# A nanobody at the strand edge of an Asp23/Gls24 family protein

Target, an Asp23/Gls24 family envelope stress response protein: MSSKTVTLKVNSVNIPLSFFVQTYFDRVMDGIVGSLEHTGTVETLMLDGSKDAIALTLNGLPVAMNEFVRHIVRRTAEGMISSLRGVDQINTFNISVAAGK

Starting nanobody (VHH): QVQLQESGGGLVQAGGSLRLSCAASGRTSSVNVMGWFRQAPGKEREFVAAVIWGDGYTYYADSVKGRFTISRDNAKNTVFLQMNSLKPEDTAVYYCAGYRTRTGIVPLSDPDYWGKGTQVTVSS

A model of the two together, with the target as the first chain:
């Protein structure tokens, strides 16, 4: 298991993550990557959300998601983020995972 | 088992427009996403745009957002790239790309099928 760094921004503000939350986000993001076909080495993974859009980026390039996948991924991310203390409204978010060296 | 054929390339002045077409033939039911890459001389092939066949959702490289529009005609297994406000740096061989996915999620970095390419040259 490679070392990974997980960061979260909500409404363009960095949100500190406890050990549990960082580990949980890491495992959820691993699950999304694990459903990809043709996956090479994962160096960076970014999930960006706004009111009407969700975008997944792998190693700097987009990952195409059909409507069903976009819906599940967005709901999953929002459920995790909205559960955090101090997060009331989610206008935009970014979950970033970077592989350690 | 899937063949992609581009058309519509050519020479155009900066600020002009050009529309590329890509027709898919063969076992086209296996192609779930179609898109475009381009390769300028001395540079690596780079992603330009893609569209999901089933729902029409689109993806664009930052360098072409607002200027290029990808669209599809499902009845003819054809995708189009409308290129507006062309710049000399858009000069490249443009390749049609196709992707296969069983899961509805696929990285756009690694197409399964490629066309032969069509040259687009933008003069100043």
């Amino acid at each position: 298991m490679s070392s990974k760094t997980v960061t979260l921004k909500v409404n363009s503000v960095n949100i500190p993550l406890s050990f549990f939350v960082q580990t949980y986000f890491d495992r959820v993001m691993d699950g999304i990557v694990g459903s990809l076909e043709h996956t090479g080495t994962v160096e960076t993974l970014m999930l960006d959300g706004s009111k009407d859009a969700i975008a997944l980026t792998l190693n700097g390039l987009p990952v195409a998601m059909n409507e069903f996948v976009r819906h599940i991924v967005r709901r999953t991310a929002e459920g995790m983020i909205s559960s955090l203390r101090g997060v009331d409204q989610i206008n935009t978010f970014n979950i970033s995972v970077a592989a350690g060296k | 088992q899937v063949q992609l054929q581009e058309s519509g390339g050519g020479l155009v002045q900066a600020g002009g427009s050009l529309r590329l077409s890509c027709a898919a033939s063969g076992r086209t039911s296996s192609v779930n996403v179609m898109g475009w890459f381009r390769q300028a001389p001395g540079k690596e092939r780079e992603f330009v745009a893609a569209v999901i066949w089933g729902d029409g959702y689109t993806y664009y490289a930052d360098s072409v957002k607002g200027r290029f529009t990808i669209s599809r005609d499902n009845a003819k297994n054809t995708v189009f790239l409308q290129m507006n406000s062309l710049k000399p740096e858009d000069t490249a061989v443009y390749y049609c790309a196709g992707y296969r996915t069983r899961t509805g999620i696929v990285p756009l970095s690694d197409p399964d099928y490629w066309g032969k390419g069509t040259q687009v040259t933008v003069s100043s």

The site centered on a target strand running from Leu61 to Met65, flanked by the Ser35–Thr39 loop and a helix bearing Glu67, Val69 and Arg70. The nanobody's CDR3 lay along this strand, making backbone hydrogen bonds with the target's Pro62, Ala64 and Asn66, while CDR2 reached toward the helix. Residues are numbered sequentially along each chain, not by an antibody scheme.

All structures here were predicted by computer, and all outcomes were calculated from their interfaces rather than measured. Each round altered the incumbent, the best design up to that point, and was compared with it.

## The strand edge

Round 1 combined V33I+D55E+L108N+D112Y. In the binder, Val33 had grazed the target's Ala64, and Asp55 had formed a salt bridge with Arg70 and a hydrogen bond to the backbone of like-charged Glu67. Leu108 had paired with the backbone of Pro62 and rested on Pro62 and Ala64, while Asp112 had hydrogen-bonded to His38. The variant ranked far lower. It yielded no reliable complex, so the damage could not be traced to any one change.

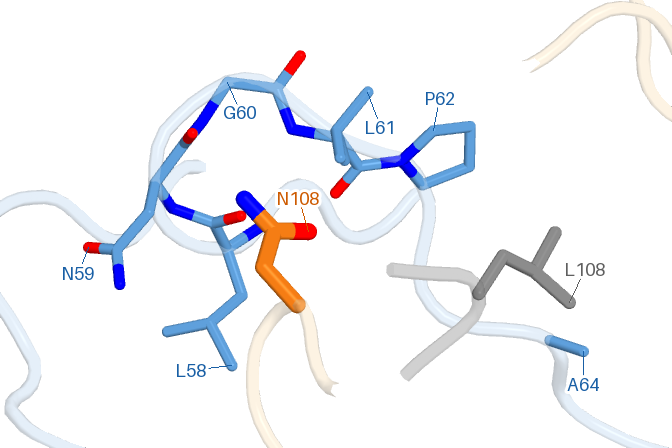
L108N near target Leu61, Pro62 and Ala64, overlaid on the earlier pose, with the old side chain gray, the new one orange and target residues blue. The close-ups each come from a single predicted structure, whose polar contacts are dashed; a bond that most other predictions lack is treated as absent in the text.

Round 2 tested L108R alone, replacing the leucine that covered the target's Pro62 and Ala64. Computed binding went down sharply. Again no dependable pose emerged. A long, charged side chain was probably a poor cover for this nonpolar patch, and the polar asparagine of round 1 may have shared that problem.

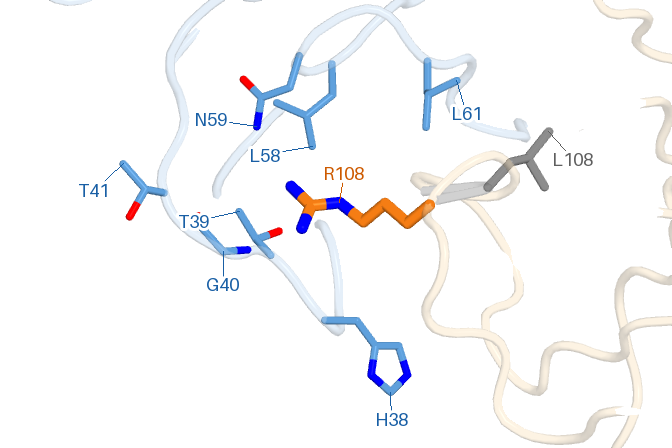
L108R overlaid on the earlier pose, near target His38, Thr39, Leu58 and Leu61.

Round 3 made V106T, at a valine whose backbone had hydrogen-bonded to the target's Ala64. The modelled interface deteriorated. Threonine kept that bond, and binder Tyr59 gained contact with Pro62, but binder Pro107, Ser109 and Asp112 lost Leu58, Leu61 and His38, respectively. Exchanging a methyl for a hydroxyl may have shifted how the rest of CDR3 sat.

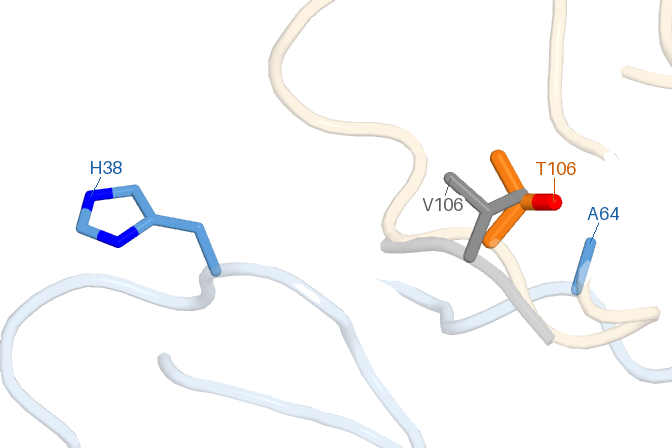
V106T beside target His38 and Ala64.

Round 4 introduced G104R+V106Y+S109R+D112T. Binder Gly104 and Val106 had paired with the backbone at the target's Asn66 and Ala64, Ser109 had leaned on Leu61, and Asp112 had bonded to His38. This design was far inferior by the score. Both backbone bonds survived, with Arg104 adding contact with Asn66, Phe68 and Val69, and Tyr106 with Ala64. Arg109 still met Leu61, but Thr112 found no steady partner and binder Pro107 left Leu58. The contacts did not explain so large a fall.

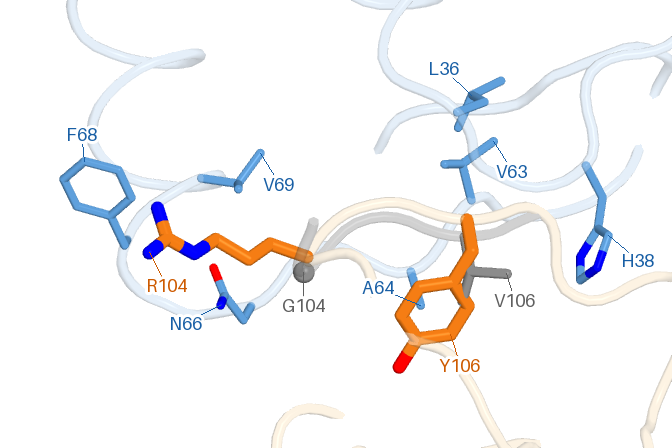
G104R and V106Y among target His38, Ala64, Asn66, Phe68 and Val69.

## CDR2 and the neighboring nonpolar surface

In round 5, Y59E replaced a tyrosine that had lain on the target's Ala64 and hydrogen-bonded to the backbone of Met65. The calculation disfavored it. Glutamate touched only Pro62, giving up both earlier interactions. A carboxylate presumably suited this nonpolar face poorly, and it could not donate a hydrogen bond to a backbone carbonyl.

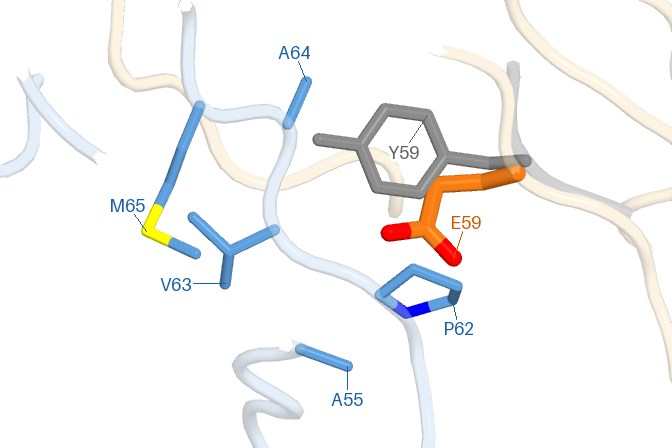
Y59E facing target Pro62, Val63, Ala64 and Met65.

Round 6 brought together I52L+D55M+R100K+I105W. Binder Ile52 had rested on the target's Ala64 and Met65, Asp55 had engaged Glu67 and Arg70, and Arg100 had brushed Glu37 and His38. Ile105 had nestled among Ser35, Leu36, Val63, Met65 and Val69. Computed binding dropped steeply. Leu52 shifted toward Asn66, Met55 forfeited the salt bridge, Lys100 stayed peripheral, and Trp105 missed Val63. The lost charge pair and an oversized ring in the pocket were both plausible causes, though neither was isolated.

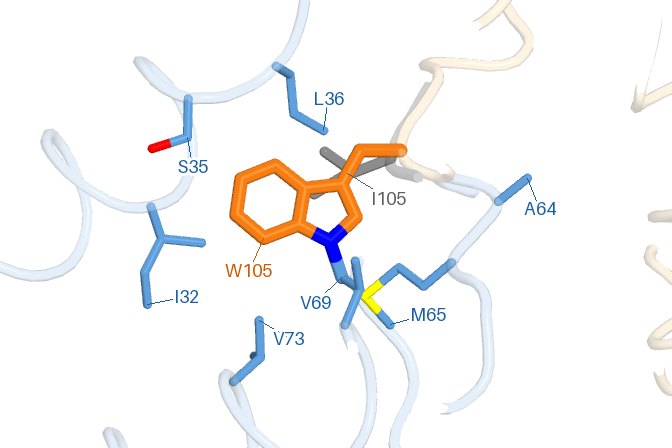
I105W among target Ile32, Ser35, Leu36, Met65 and Val69.

Round 7 tried Y59F, removing only the hydroxyl from the tyrosine that contacted the target's Ala64 and Met65. The rank was essentially unchanged, and the incumbent stayed. Phenylalanine lost the hydrogen bond but covered Pro62 and Ala64. Set beside the glutamate, this suggested that the ring mattered more than the hydroxyl.

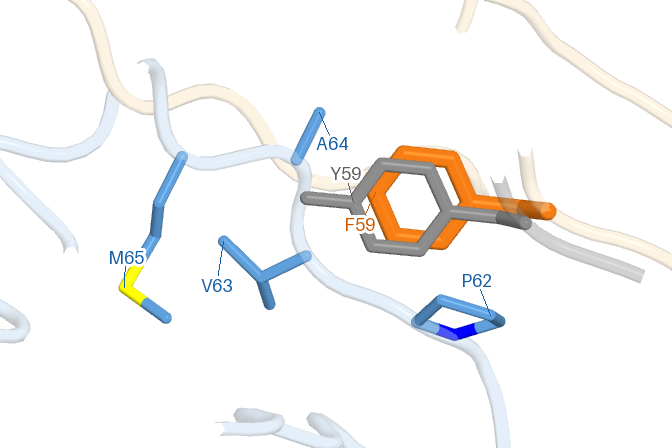
Y59F against target Pro62, Ala64 and Met65.

## The CDR3 turn and the pocket beneath it

Round 8 placed V106P at the binder's backbone link to the target's Ala64. The design was strongly disfavored by the calculation. No trustworthy binding arrangement was found. Proline has no amide hydrogen to donate and restricts backbone angles, so it probably disrupted the strand pairing that threonine and tyrosine had preserved.

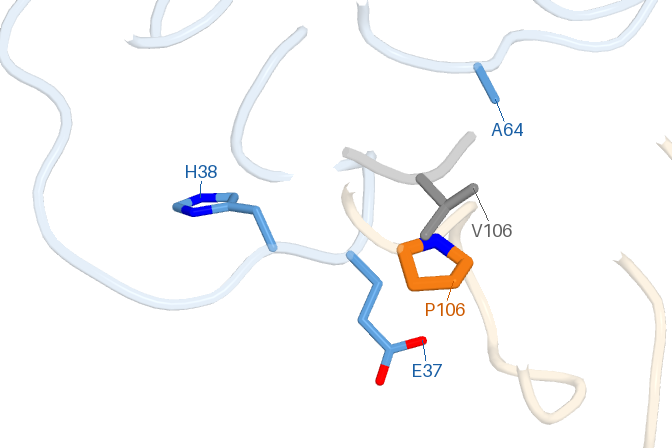
V106P near target Glu37, His38 and Ala64.

Round 9 made T103F, where threonine had only skimmed the target's Ser35, Glu37 and Val69. Computed binding held about level, and the change was not retained. The ring likewise just skimmed Ser35 and Val69, while hydrogen bonds from the binder's Arg102 backbone to Glu37 and from Asp112 to His38 disappeared. The position seemed to tolerate bulk without profiting from it.

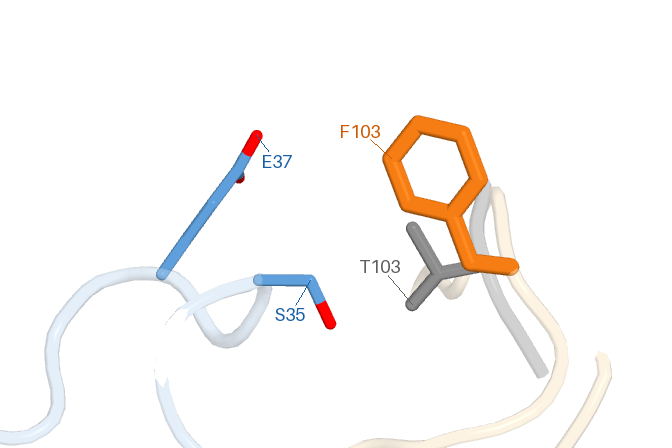
T103F beside target Ser35 and Glu37.

Round 10 combined Y57H+R100L+I105T+S109L. Binder Tyr57 had lain against the target's Arg70, Arg100 had been at the fringe of Glu37 and His38, Ile105 had filled the pocket by Leu36, and Ser109 had touched Leu61. The result ranked much lower. The prediction settled on no credible pose. A smaller, polar residue in the pocket was a reasonable suspect, but the other changes could have contributed.

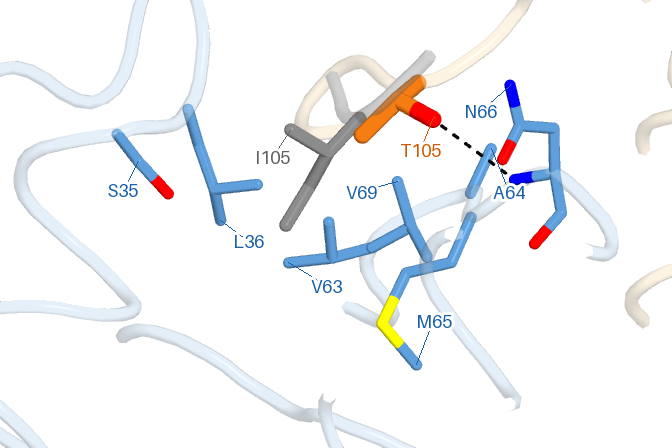
I105T amid target Leu36, Val63, Met65 and Val69.

Round 11 made the modest-looking changes I52L+G104A+I105V+V106I. Binder Ile52 had contacted the target's Ala64 and Met65, Gly104 and Val106 had made backbone bonds to Asn66 and Ala64, and Ile105 had occupied the pocket. The modelled interface deteriorated badly. Ile106 kept its bond, but Ala104 did not, Val105 reached only Leu36, and Leu52 met only Asn66. Contacts with target Leu58 and Leu61 also vanished. Small differences in shape apparently added up to a looser fit.

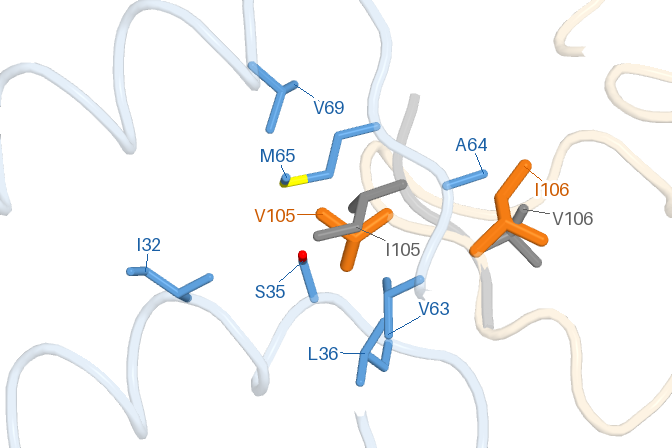
I105V and V106I near target Leu36, Val63, Ala64, Met65 and Val69.

Round 12 introduced I52A+Y59W+I105L+S109G. Binder Ile52 and Tyr59 had both contacted the target's Ala64 and Met65, Ile105 had sat in the pocket, and Ser109 had met Leu61. The variant was inferior by the score. Trp59 covered Pro62 and Ala64, but Ala52 and Gly109 made little contact, and Leu105 held Leu36, Val63 and Val69 without Ser35 or Met65. Thinner packing overall was the likely cost.

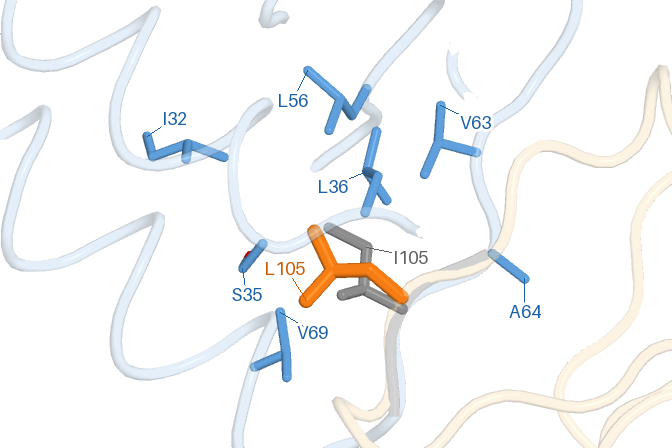
I105L among target Ser35, Leu36, Val63 and Val69.

Round 13 tested G104Y alone, at the glycine paired with the backbone of the target's Asn66. Computed binding went down. Tyrosine retained the bond and added side-chain contact with Asn66, so the contacts offered no explanation. The turn may have needed backbone angles that glycine adopts most easily, which would also fit the arginine and alanine variants.

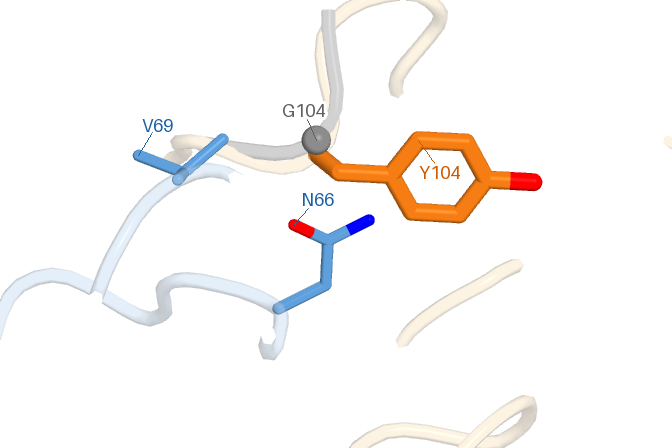
G104Y next to target Asn66 and Val69.

Round 14 made I105N, replacing the isoleucine enclosed by the target's Ser35, Leu36, Val63, Met65 and Val69. It ranked far below the incumbent. Asparagine hydrogen-bonded to the backbone of Glu37 but lost Ser35 and Val69, and binder Pro107 parted from Leu36. The new bond probably could not repay burying an amide among nonpolar side chains. With the earlier variants, this pointed to a pocket sensitive to both polarity and shape.

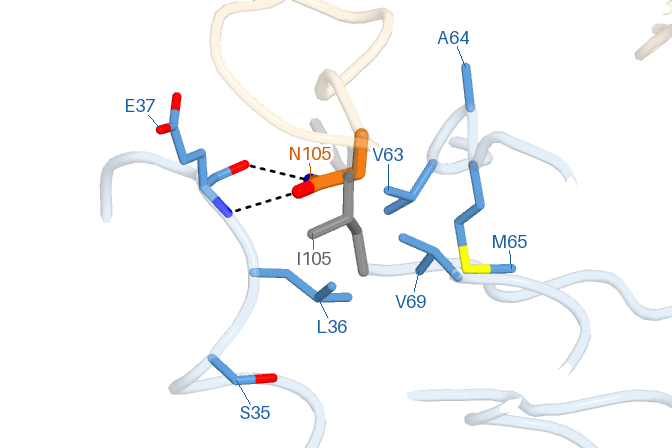
I105N among target Leu36, Glu37, Val63, Met65 and Val69.

## CDR1 and the flanks of the site

Round 15 made N32F in the binder's CDR1, where asparagine had had no lasting contact with the target. The modelled interface improved, and this design became the incumbent. Phe32 settled on the target's Ala64 and Asn66, while binder Phe47 gained Leu61 and Tyr59 gained Pro62. Binder Ile52 lost Met65, Asp55 its bond to Glu67, and Pro107 its contact with Leu58. The ring probably repaid those losses by covering more of the paired strand.

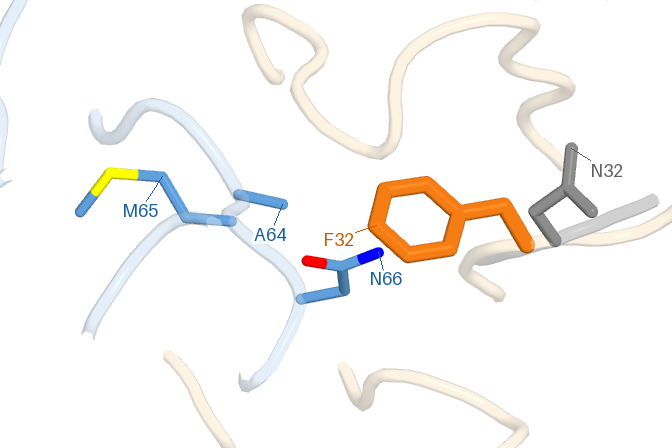
N32F beside target Ala64, Met65 and Asn66.

Round 16 added Y57V+Y59P+R102K+G104S to the Phe32 design. Binder Tyr57 had rested on the target's Arg70, and Tyr59 had covered Pro62 and Ala64 while bonding to Met65. Arg102 had by now only grazed Glu37, and Gly104 had paired with Asn66. The calculation heavily disfavored the combination. It produced no reliable pose. Removing both CDR2 rings, inserting a proline and replacing the glycine could each have played a part.

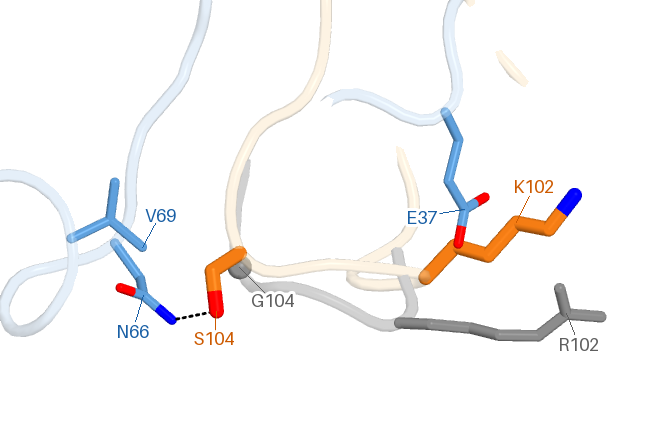
G104S and R102K near target Glu37, Asn66 and Val69.

Round 17 applied W53L+Y99L+P107L+D110N, also to the Phe32 design. Binder Trp53 and Tyr99 had had no steady target partners, Pro107 had touched the target's Leu36, and Asp110 had brushed His38. Computed binding went up, and the changes were kept. Leu107 contacted Thr39, Leu58 and Leu61 in place of Leu36, whereas Leu53, Leu99 and Asn110 remained largely out of contact. Binder Thr103 gained a hydrogen bond to Ser35, and Tyr57 one to the backbone of Ile54, though Phe47 left Leu61. Leucine's reach into a nonpolar patch was an attractive explanation, but no variant separated it from the other changes.

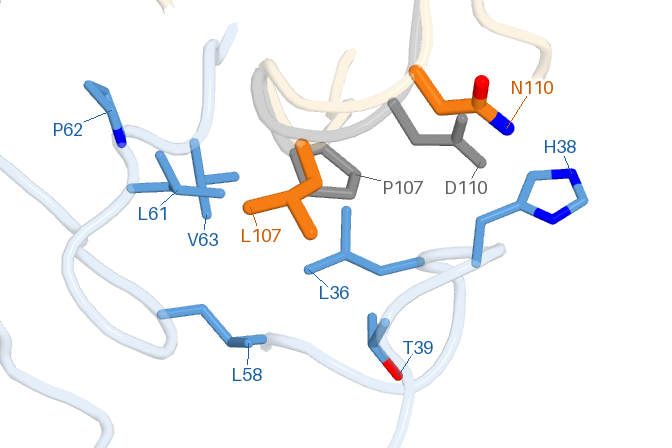
P107L and D110N near target Leu36, His38, Thr39, Leu58 and Leu61.

## The interface as a whole

The best design carried N32F+W53L+Y99L+P107L+D110N. It ranked far higher than the starting nanobody, and its interface was predicted with confidence.

Final sequence: QVQLQESGGGLVQAGGSLRLSCAASGRTSSVFVMGWFRQAPGKEREFVAAVILGDGYTYYADSVKGRFTISRDNAKNTVFLQMNSLKPEDTAVYYCAGLRTRTGIVLLSNPDYWGKGTQVTVSS

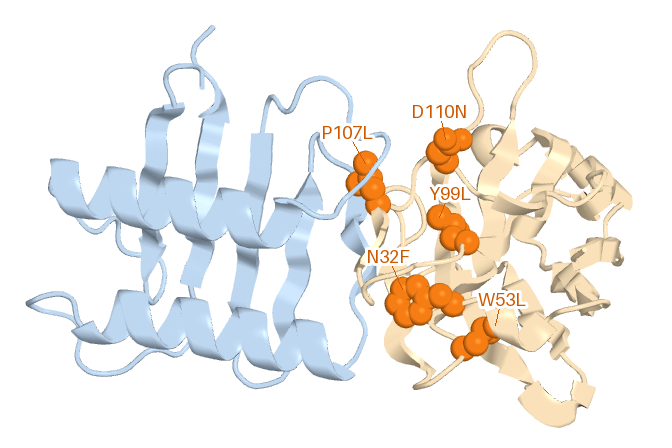
The whole final complex, with the target pale blue, the binder pale orange and side chains that differ from the start as orange spheres.

The predictions favored a CDR3 that paired with the target's backbone at Asn66, Ala64 and Pro62, using binder Gly104, Val106 and Leu108. Nonpolar side chains supported that pairing: Ile105 in the pocket of target Leu36, Val63, Met65 and Val69, and Leu108 over Pro62 and Ala64. Aromatic rings at binder positions 32 and 59 covered the strand, with tyrosine and phenylalanine about equal at 59. Leucine at 107, facing target Leu58 and Leu61, was favored as part of a group. At the rim, binder Asp55 and Arg102 formed salt bridges with target Arg70 and Glu37, though neither was tested alone.

The calculations argued against polar replacements at binder positions 105 and 106, proline at 106, a charge at 59 or 108, and a side chain in place of Gly104. Added contacts alone were no guarantee: the favored designs extended nonpolar packing at the flanks while leaving the backbone pairing and the pocket isoleucine in place.